# Side-chain replacements in a minibinder against a BFN domain-containing protein

The target was a BFN domain-containing protein from Actinomycetes, possibly a single domain of it.

Target sequence: MISVIPIEVVGMAVPVPGEAPLMLLREPEGARRWLAIMIGYGEAEALVRAREQIAQPRPGTIELLGDVLAAFGQGLAAVELTEVRDGIFYADLVLASGTRVSARPSDAVALGLRQGAPIRVAEEVLDVASVQLEVEQETEGPAADVLDAEAEVARFRAELDGLRPEDFDDL

Starting binder sequence: HRADVTIRTRRYRVRSDGTTYDVTLHEIRIRGALLPAARMRVDGRPLPPGSVAILDFETDTVRPARLLRQ

All structures and outcomes described here came from model predictions, and none from experiment.

## The binder's strands along the target's strand edges

The first design changed binder Ala38 to Gly, Ile54 to Leu and Leu68 to Ile, and predicted affinity stayed about level. On strand 4, Leu54 kept target Leu133 and exchanged Leu24 for Val135, while Ile68 on strand 5 retained the backbone hydrogen bond to target Gln132. Position 38 only grazed target Val14 in either form. Similar hydrophobic side chains appeared interchangeable here, and the start remained the running best.

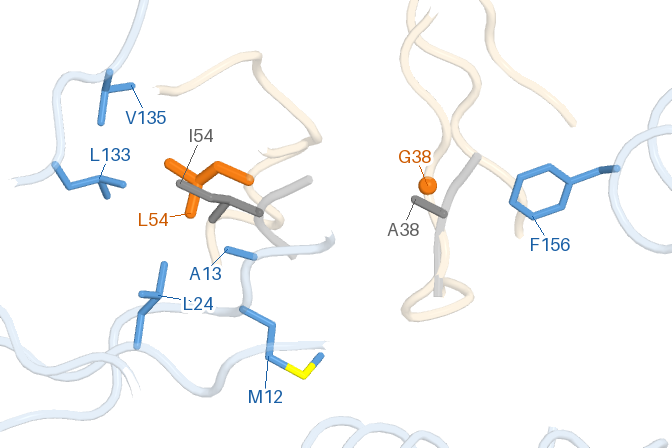
Ile54 to Leu and Ala38 to Gly near target Leu24, Leu133 and Val135, with old side chains in gray, new ones in orange and target residues in blue. Here and below, any dashes link polar atoms that lie close in one sampled model; the text follows the consensus of the predictions, so the two can differ.

Binder Val5 to Leu, Pro36 to Phe and Leu55 to Pro were together computed to be strongly unfavorable. No reliable pose emerged. Pro36 had rested against target Met12, Ala44 and Leu171, where a phenyl ring might not fit. Leu55 had formed a backbone hydrogen bond with target Met12, and proline lacks the amide hydrogen used in strand pairing. Either could have contributed.

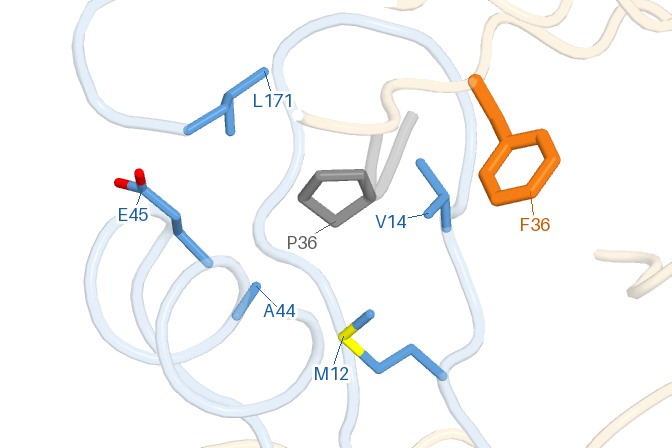
Pro36 to Phe, overlaid on the earlier pose, near target Met12, Ala44 and Leu171.

Changing binder Arg15 to Asn on strand 1 made little difference to the prediction. Both residues merely brushed target Glu136, suggesting that the arginine's charge contributed little in this pose.

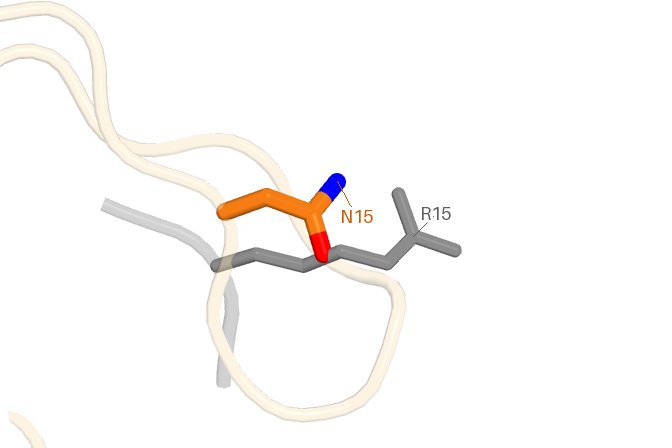
Arg15 to Asn, with the old binder overlaid on the new pose and no target residue near enough to draw.

With binder Leu55 to Met, Ala65 to Ser and Gln70 to Met, predicted affinity fell sharply. The complex could not be modelled with confidence. Ala65 had lain against target Leu133 and Val135, a nonpolar surface that would offer a hydroxyl little. Methionine could in principle preserve the backbone bond at position 55, and Gln70 had been peripheral, but the individual effects were not separated.

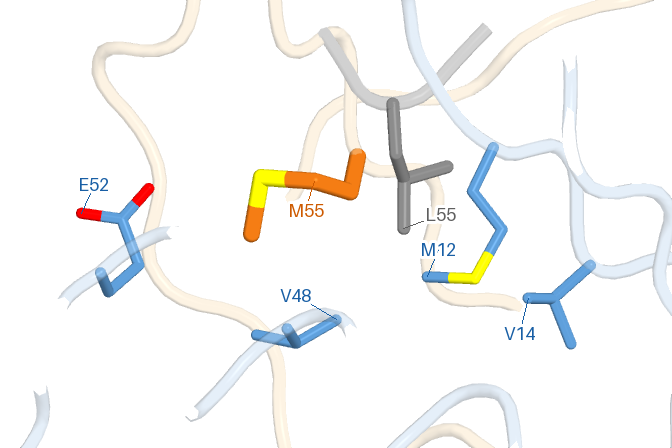
Leu55 to Met near target Met12, Val14, Val48 and Glu52.

The single replacement of binder Ala53 to Lys came out far behind in the prediction. Ala53 had paired its strand 4 backbone with target Val14, and the variant had no dependable pose. A long side chain probably lacked room beside the paired strands.

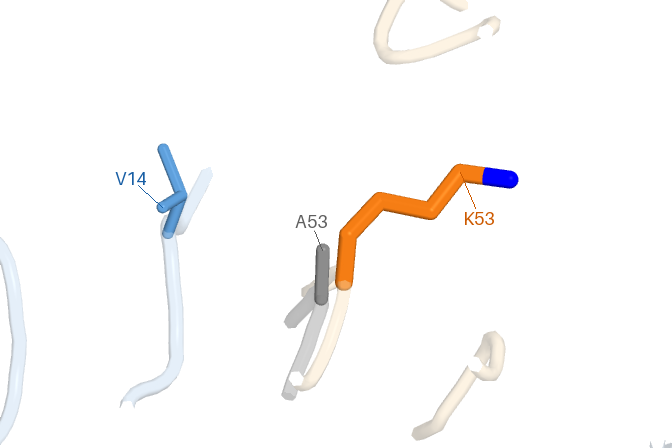
Ala53 to Lys beside target Val14.

The next design combined binder Arg39 to Gln, Leu55 to Asn and Arg63 to Pro, and predicted affinity dropped steeply. Its placement was uncertain. Arg39 had contacted target Pro17 and Phe156 and formed a salt bridge with Glu159, which neutral glutamine could not reproduce. Asn55 added polarity beside target Met12, and Pro63 may have distorted strand 5 where arginine had met target Val135.

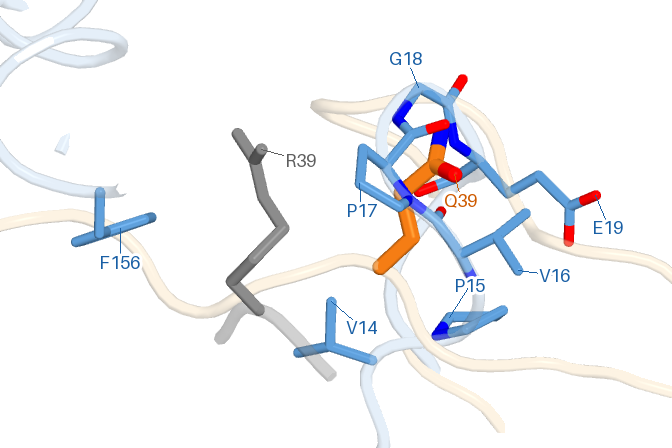
Arg39 to Gln, overlaid on the earlier pose, near target Pro17, Glu19 and Phe156.

On its own, binder Arg66 to Asn was computed to be unfavorable. Arg66 had hydrogen-bonded to target Glu134 from backbone to backbone, and the variant gave no trustworthy pose. Asparagine's weaker preference for strands, or the loss of positive charge near a glutamate, might account for this.

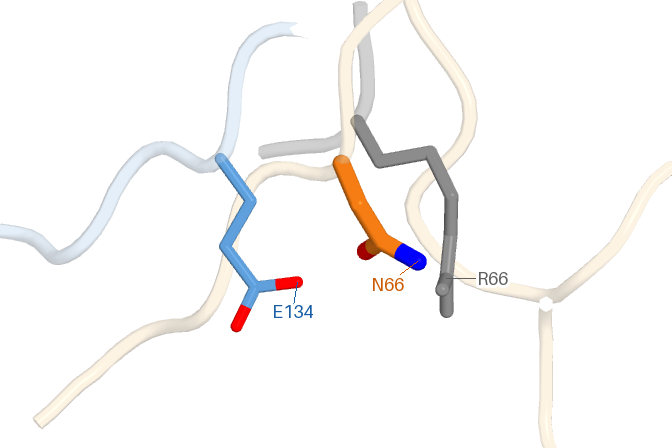
Arg66 to Asn beside target Glu134.

## The binder's loops and flanking strands

Binder Arg11 to Lys, Phe57 to Tyr and Leu67 to Phe left the prediction essentially unchanged. Lys11 lost the arginine's salt bridge to target Asp148. In the loop after strand 4, Tyr57 kept the backbone bond to target Val10 and the packing on Met12, Val48 and Arg51, but gave up Val9 and Leu47. Phe67 reached beyond target Val131 and Leu133 to Ala13, Leu22 and Ala36. Gains and losses may have cancelled, and the design was not retained.

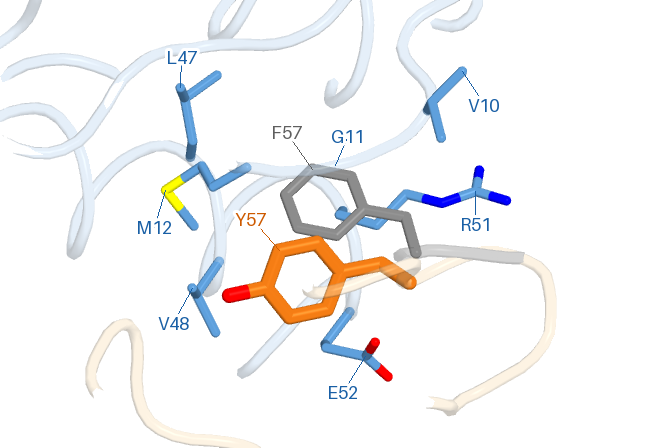
Phe57 to Tyr among target Val10, Met12, Val48 and Arg51.

Predicted affinity fell markedly for binder Arg2 to Phe, Val14 to Thr and Ile54 to Glu. No convincing pose was found. Phenylalanine could not supply Arg2's hydrogen bond to the backbone of target Leu163, whereas threonine roughly preserved the shape that had met target Glu136. Glu54 brought a charge to a site bordered by target Leu24 and Leu133, a plausible but untested cause.

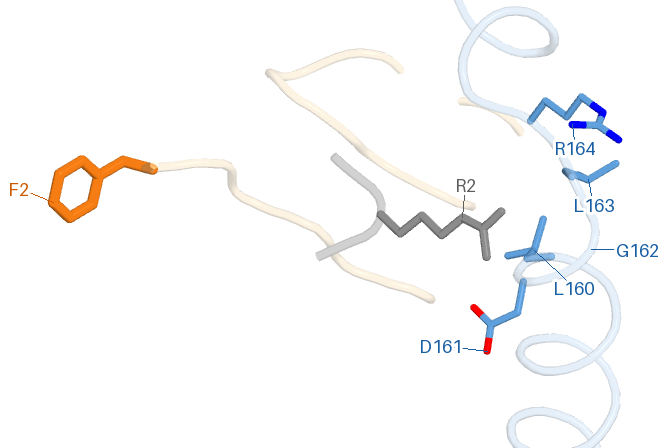
Arg2 to Phe, overlaid on the earlier pose, near target Asp161, Leu163 and Arg164.

A design carrying binder Tyr12 to Gln, Ala53 to Leu and Asp56 to Trp finished far behind in the prediction. It had no well-defined pose. The Tyr12 ring had lain on target Gln137 and Glu138, while Asp56 had scarcely reached target Val10. Leucine, like lysine before it, may have crowded position 53, although the bulky tryptophan was another candidate.

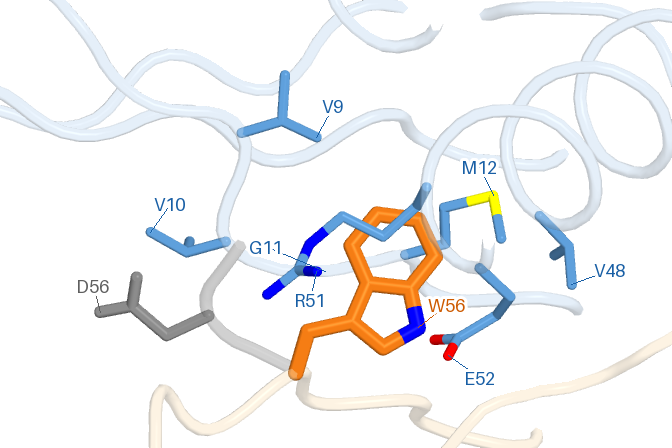
Asp56 to Trp near target Val10, Val48, Arg51 and Glu52.

For binder His26 to Met on strand 2, predicted affinity held roughly steady. Histidine had touched target Glu152 and Phe156, and methionine kept only Phe156, which suggested that the glutamate contact was dispensable. The running best was still the start.

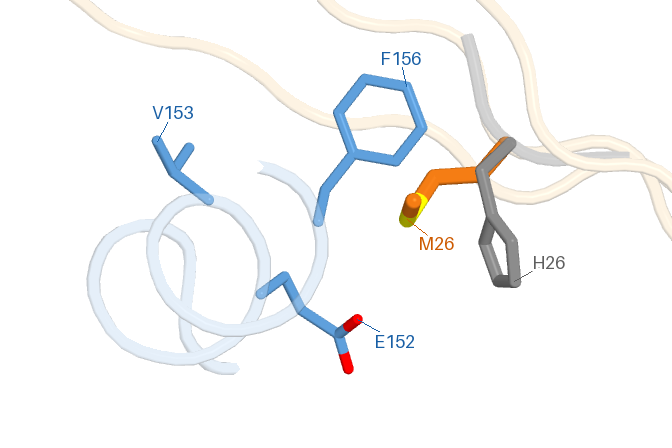
His26 to Met beside target Glu152, Val153 and Phe156.

## Strands 1 and 3 and the target's C-terminal region

When binder Arg15 was changed to Pro, predicted affinity rose. Where arginine had only skimmed target Glu136, proline packed against Glu134 and Gln137. Binder Ala3 also gained a backbone hydrogen bond to target Arg157, and Val5 reached Phe156, although other contacts, including that of Phe57 with target Val48, lapsed. Since asparagine had been neutral, the benefit probably came from proline's ring or backbone constraint rather than from removing the charge. This design became the running best.

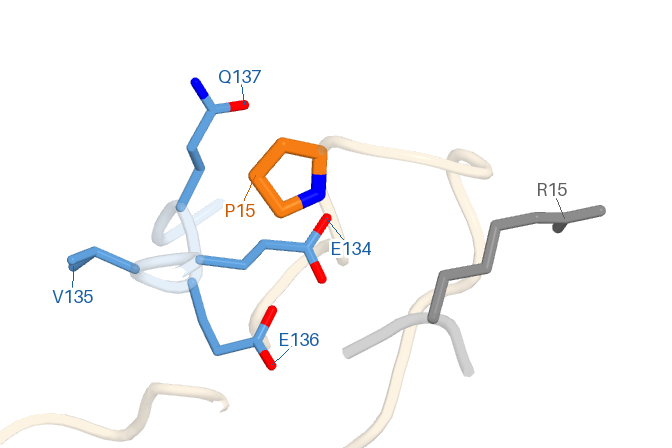
Arg15 to Pro, with the old binder overlaid on the new pose, near target Glu134, Glu136 and Gln137.

Added to that design, binder Ile7 to Lys, Ala37 to Phe and Leu55 to Asp were computed to be highly unfavorable. The pose could not be established. Ile7 had packed on target Val146, Glu152 and Val153, and Leu55 had paired with Met12, so both replacements put charges into largely nonpolar surroundings. Ala37 had made only glancing contact with target Val14 and Phe168, and the role of its replacement remained unresolved.

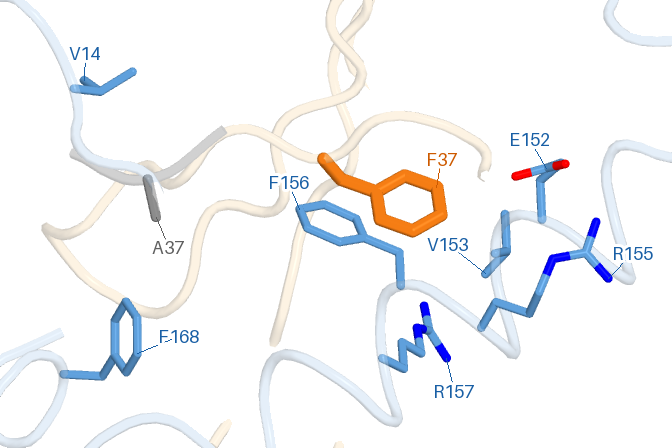
Ala37 to Phe, overlaid on the earlier pose, near target Val14, Phe156 and Phe168.

Binder Pro15 to Arg, Ala37 to Leu and Leu47 to Pro came out far ahead of the running best in the prediction. The pose shifted, and the restored Arg15 hydrogen-bonded through its backbone to target Thr139. On strand 3, Leu37 packed against target Phe156, as did binder Ile7, and Arg11 formed a salt bridge with target Glu152. Loop residue 47, previously without a stable contact, lightly touched target Val16. Better hydrophobic coverage of Phe156 was a reasonable explanation, though no replacement was tested alone. All three were carried forward.

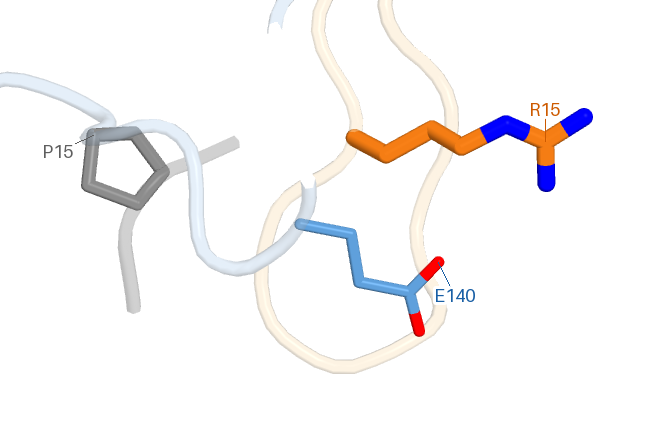
Pro15 to Arg, with the old binder overlaid on the new pose, near target Glu140.

Against this new running best, binder Val14 to Tyr, Ile30 to Val and Ala33 to Leu caused a large fall in predicted affinity. The shorter Val30 lost the packing of isoleucine on target Phe168 and Leu171. Position 33 moved from target Tyr41 and Leu171 to Glu45, and position 14 from target Glu138 to Thr139, while the bonds of binder Arg15 to Thr139 disappeared. Both the hydrophobic patch and the loop pairing thus appeared to suffer.

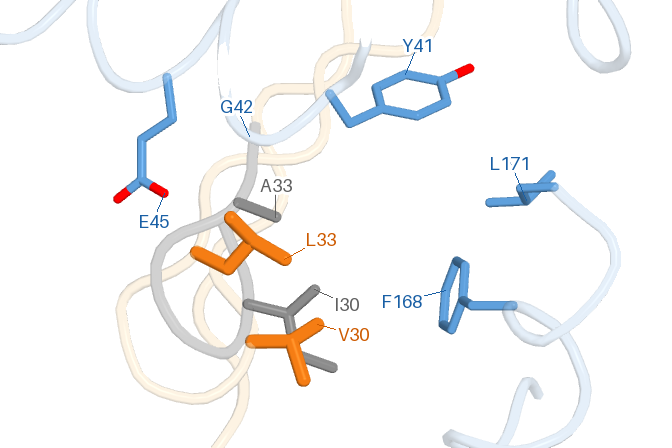
Ala33 to Leu and Ile30 to Val near target Tyr41, Glu45, Phe168 and Leu171.

Binder Ser51 to Thr on strand 4 came out behind in the prediction. The serine's backbone hydrogen bond to target Val16 was lost, as were those of binder Arg15 to target Thr139. A new backbone bond from binder Ala38 to target Pro15 evidently did not compensate. The extra methyl group may have disturbed the end of the paired strand.

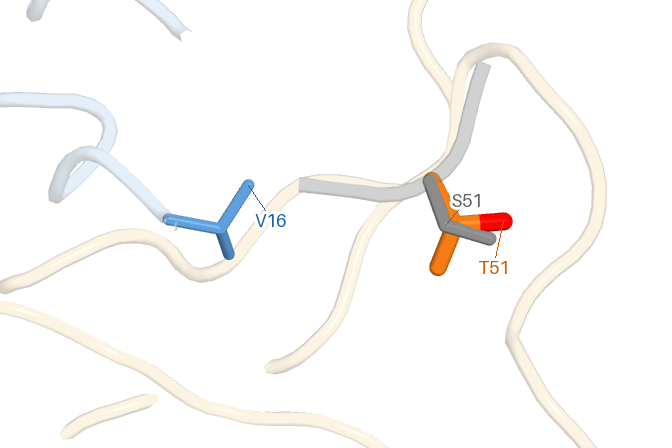
Ser51 to Thr beside target Val16.

## The complete interface

The best design overall differed from the start only by Ala37 to Leu and Leu47 to Pro, with Arg15 restored. It was far ahead of the start in the prediction, and its interface was modelled with confidence.

Final binder sequence: HRADVTIRTRRYRVRSDGTTYDVTLHEIRIRGALLPLARMRVDGRPPPPGSVAILDFETDTVRPARLLRQ

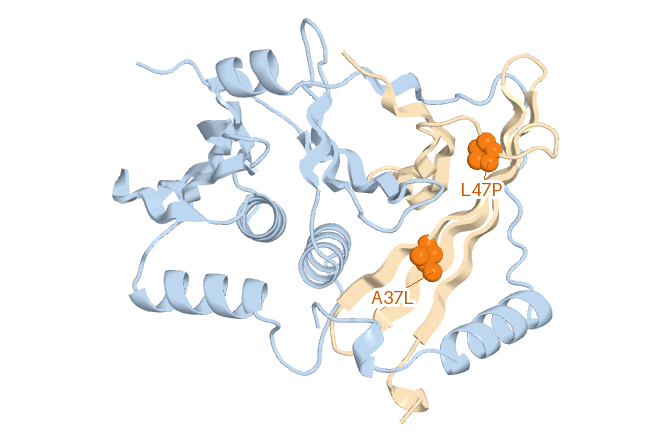
The final complex, with the target in pale blue, the binder in pale orange and side chains that differ from the start as orange spheres.

The predictions favored backbone pairing along two target edges: binder Ser51, Ala53, Leu55 and Phe57 with target Val16, Val14, Met12 and Val10, and binder Pro64, Arg66 and Leu68 with target Glu136, Glu134 and Gln132. Single replacements supported keeping Ser51 and Ala53 small and retaining Arg66, and argued against threonine, lysine and asparagine at those respective positions. Every design that altered Leu55 fared much worse, though each carried other replacements.

The favored models also placed hydrophobic binder residues 54, 65 and 67 on target Leu133, an aromatic residue 57 between target Met12 and Val48, Ile7, Ile28 and Leu37 on target Phe156, and Ile30 and Ala33 on target Leu171. Binder Arg2, Arg11, Arg29 and Arg39 met the target's acidic residues at the margins. Conservative changes within the hydrophobic patches were sometimes tolerated, whereas designs that introduced charge there, or proline at position 55 or 63, were consistently predicted to bind less well.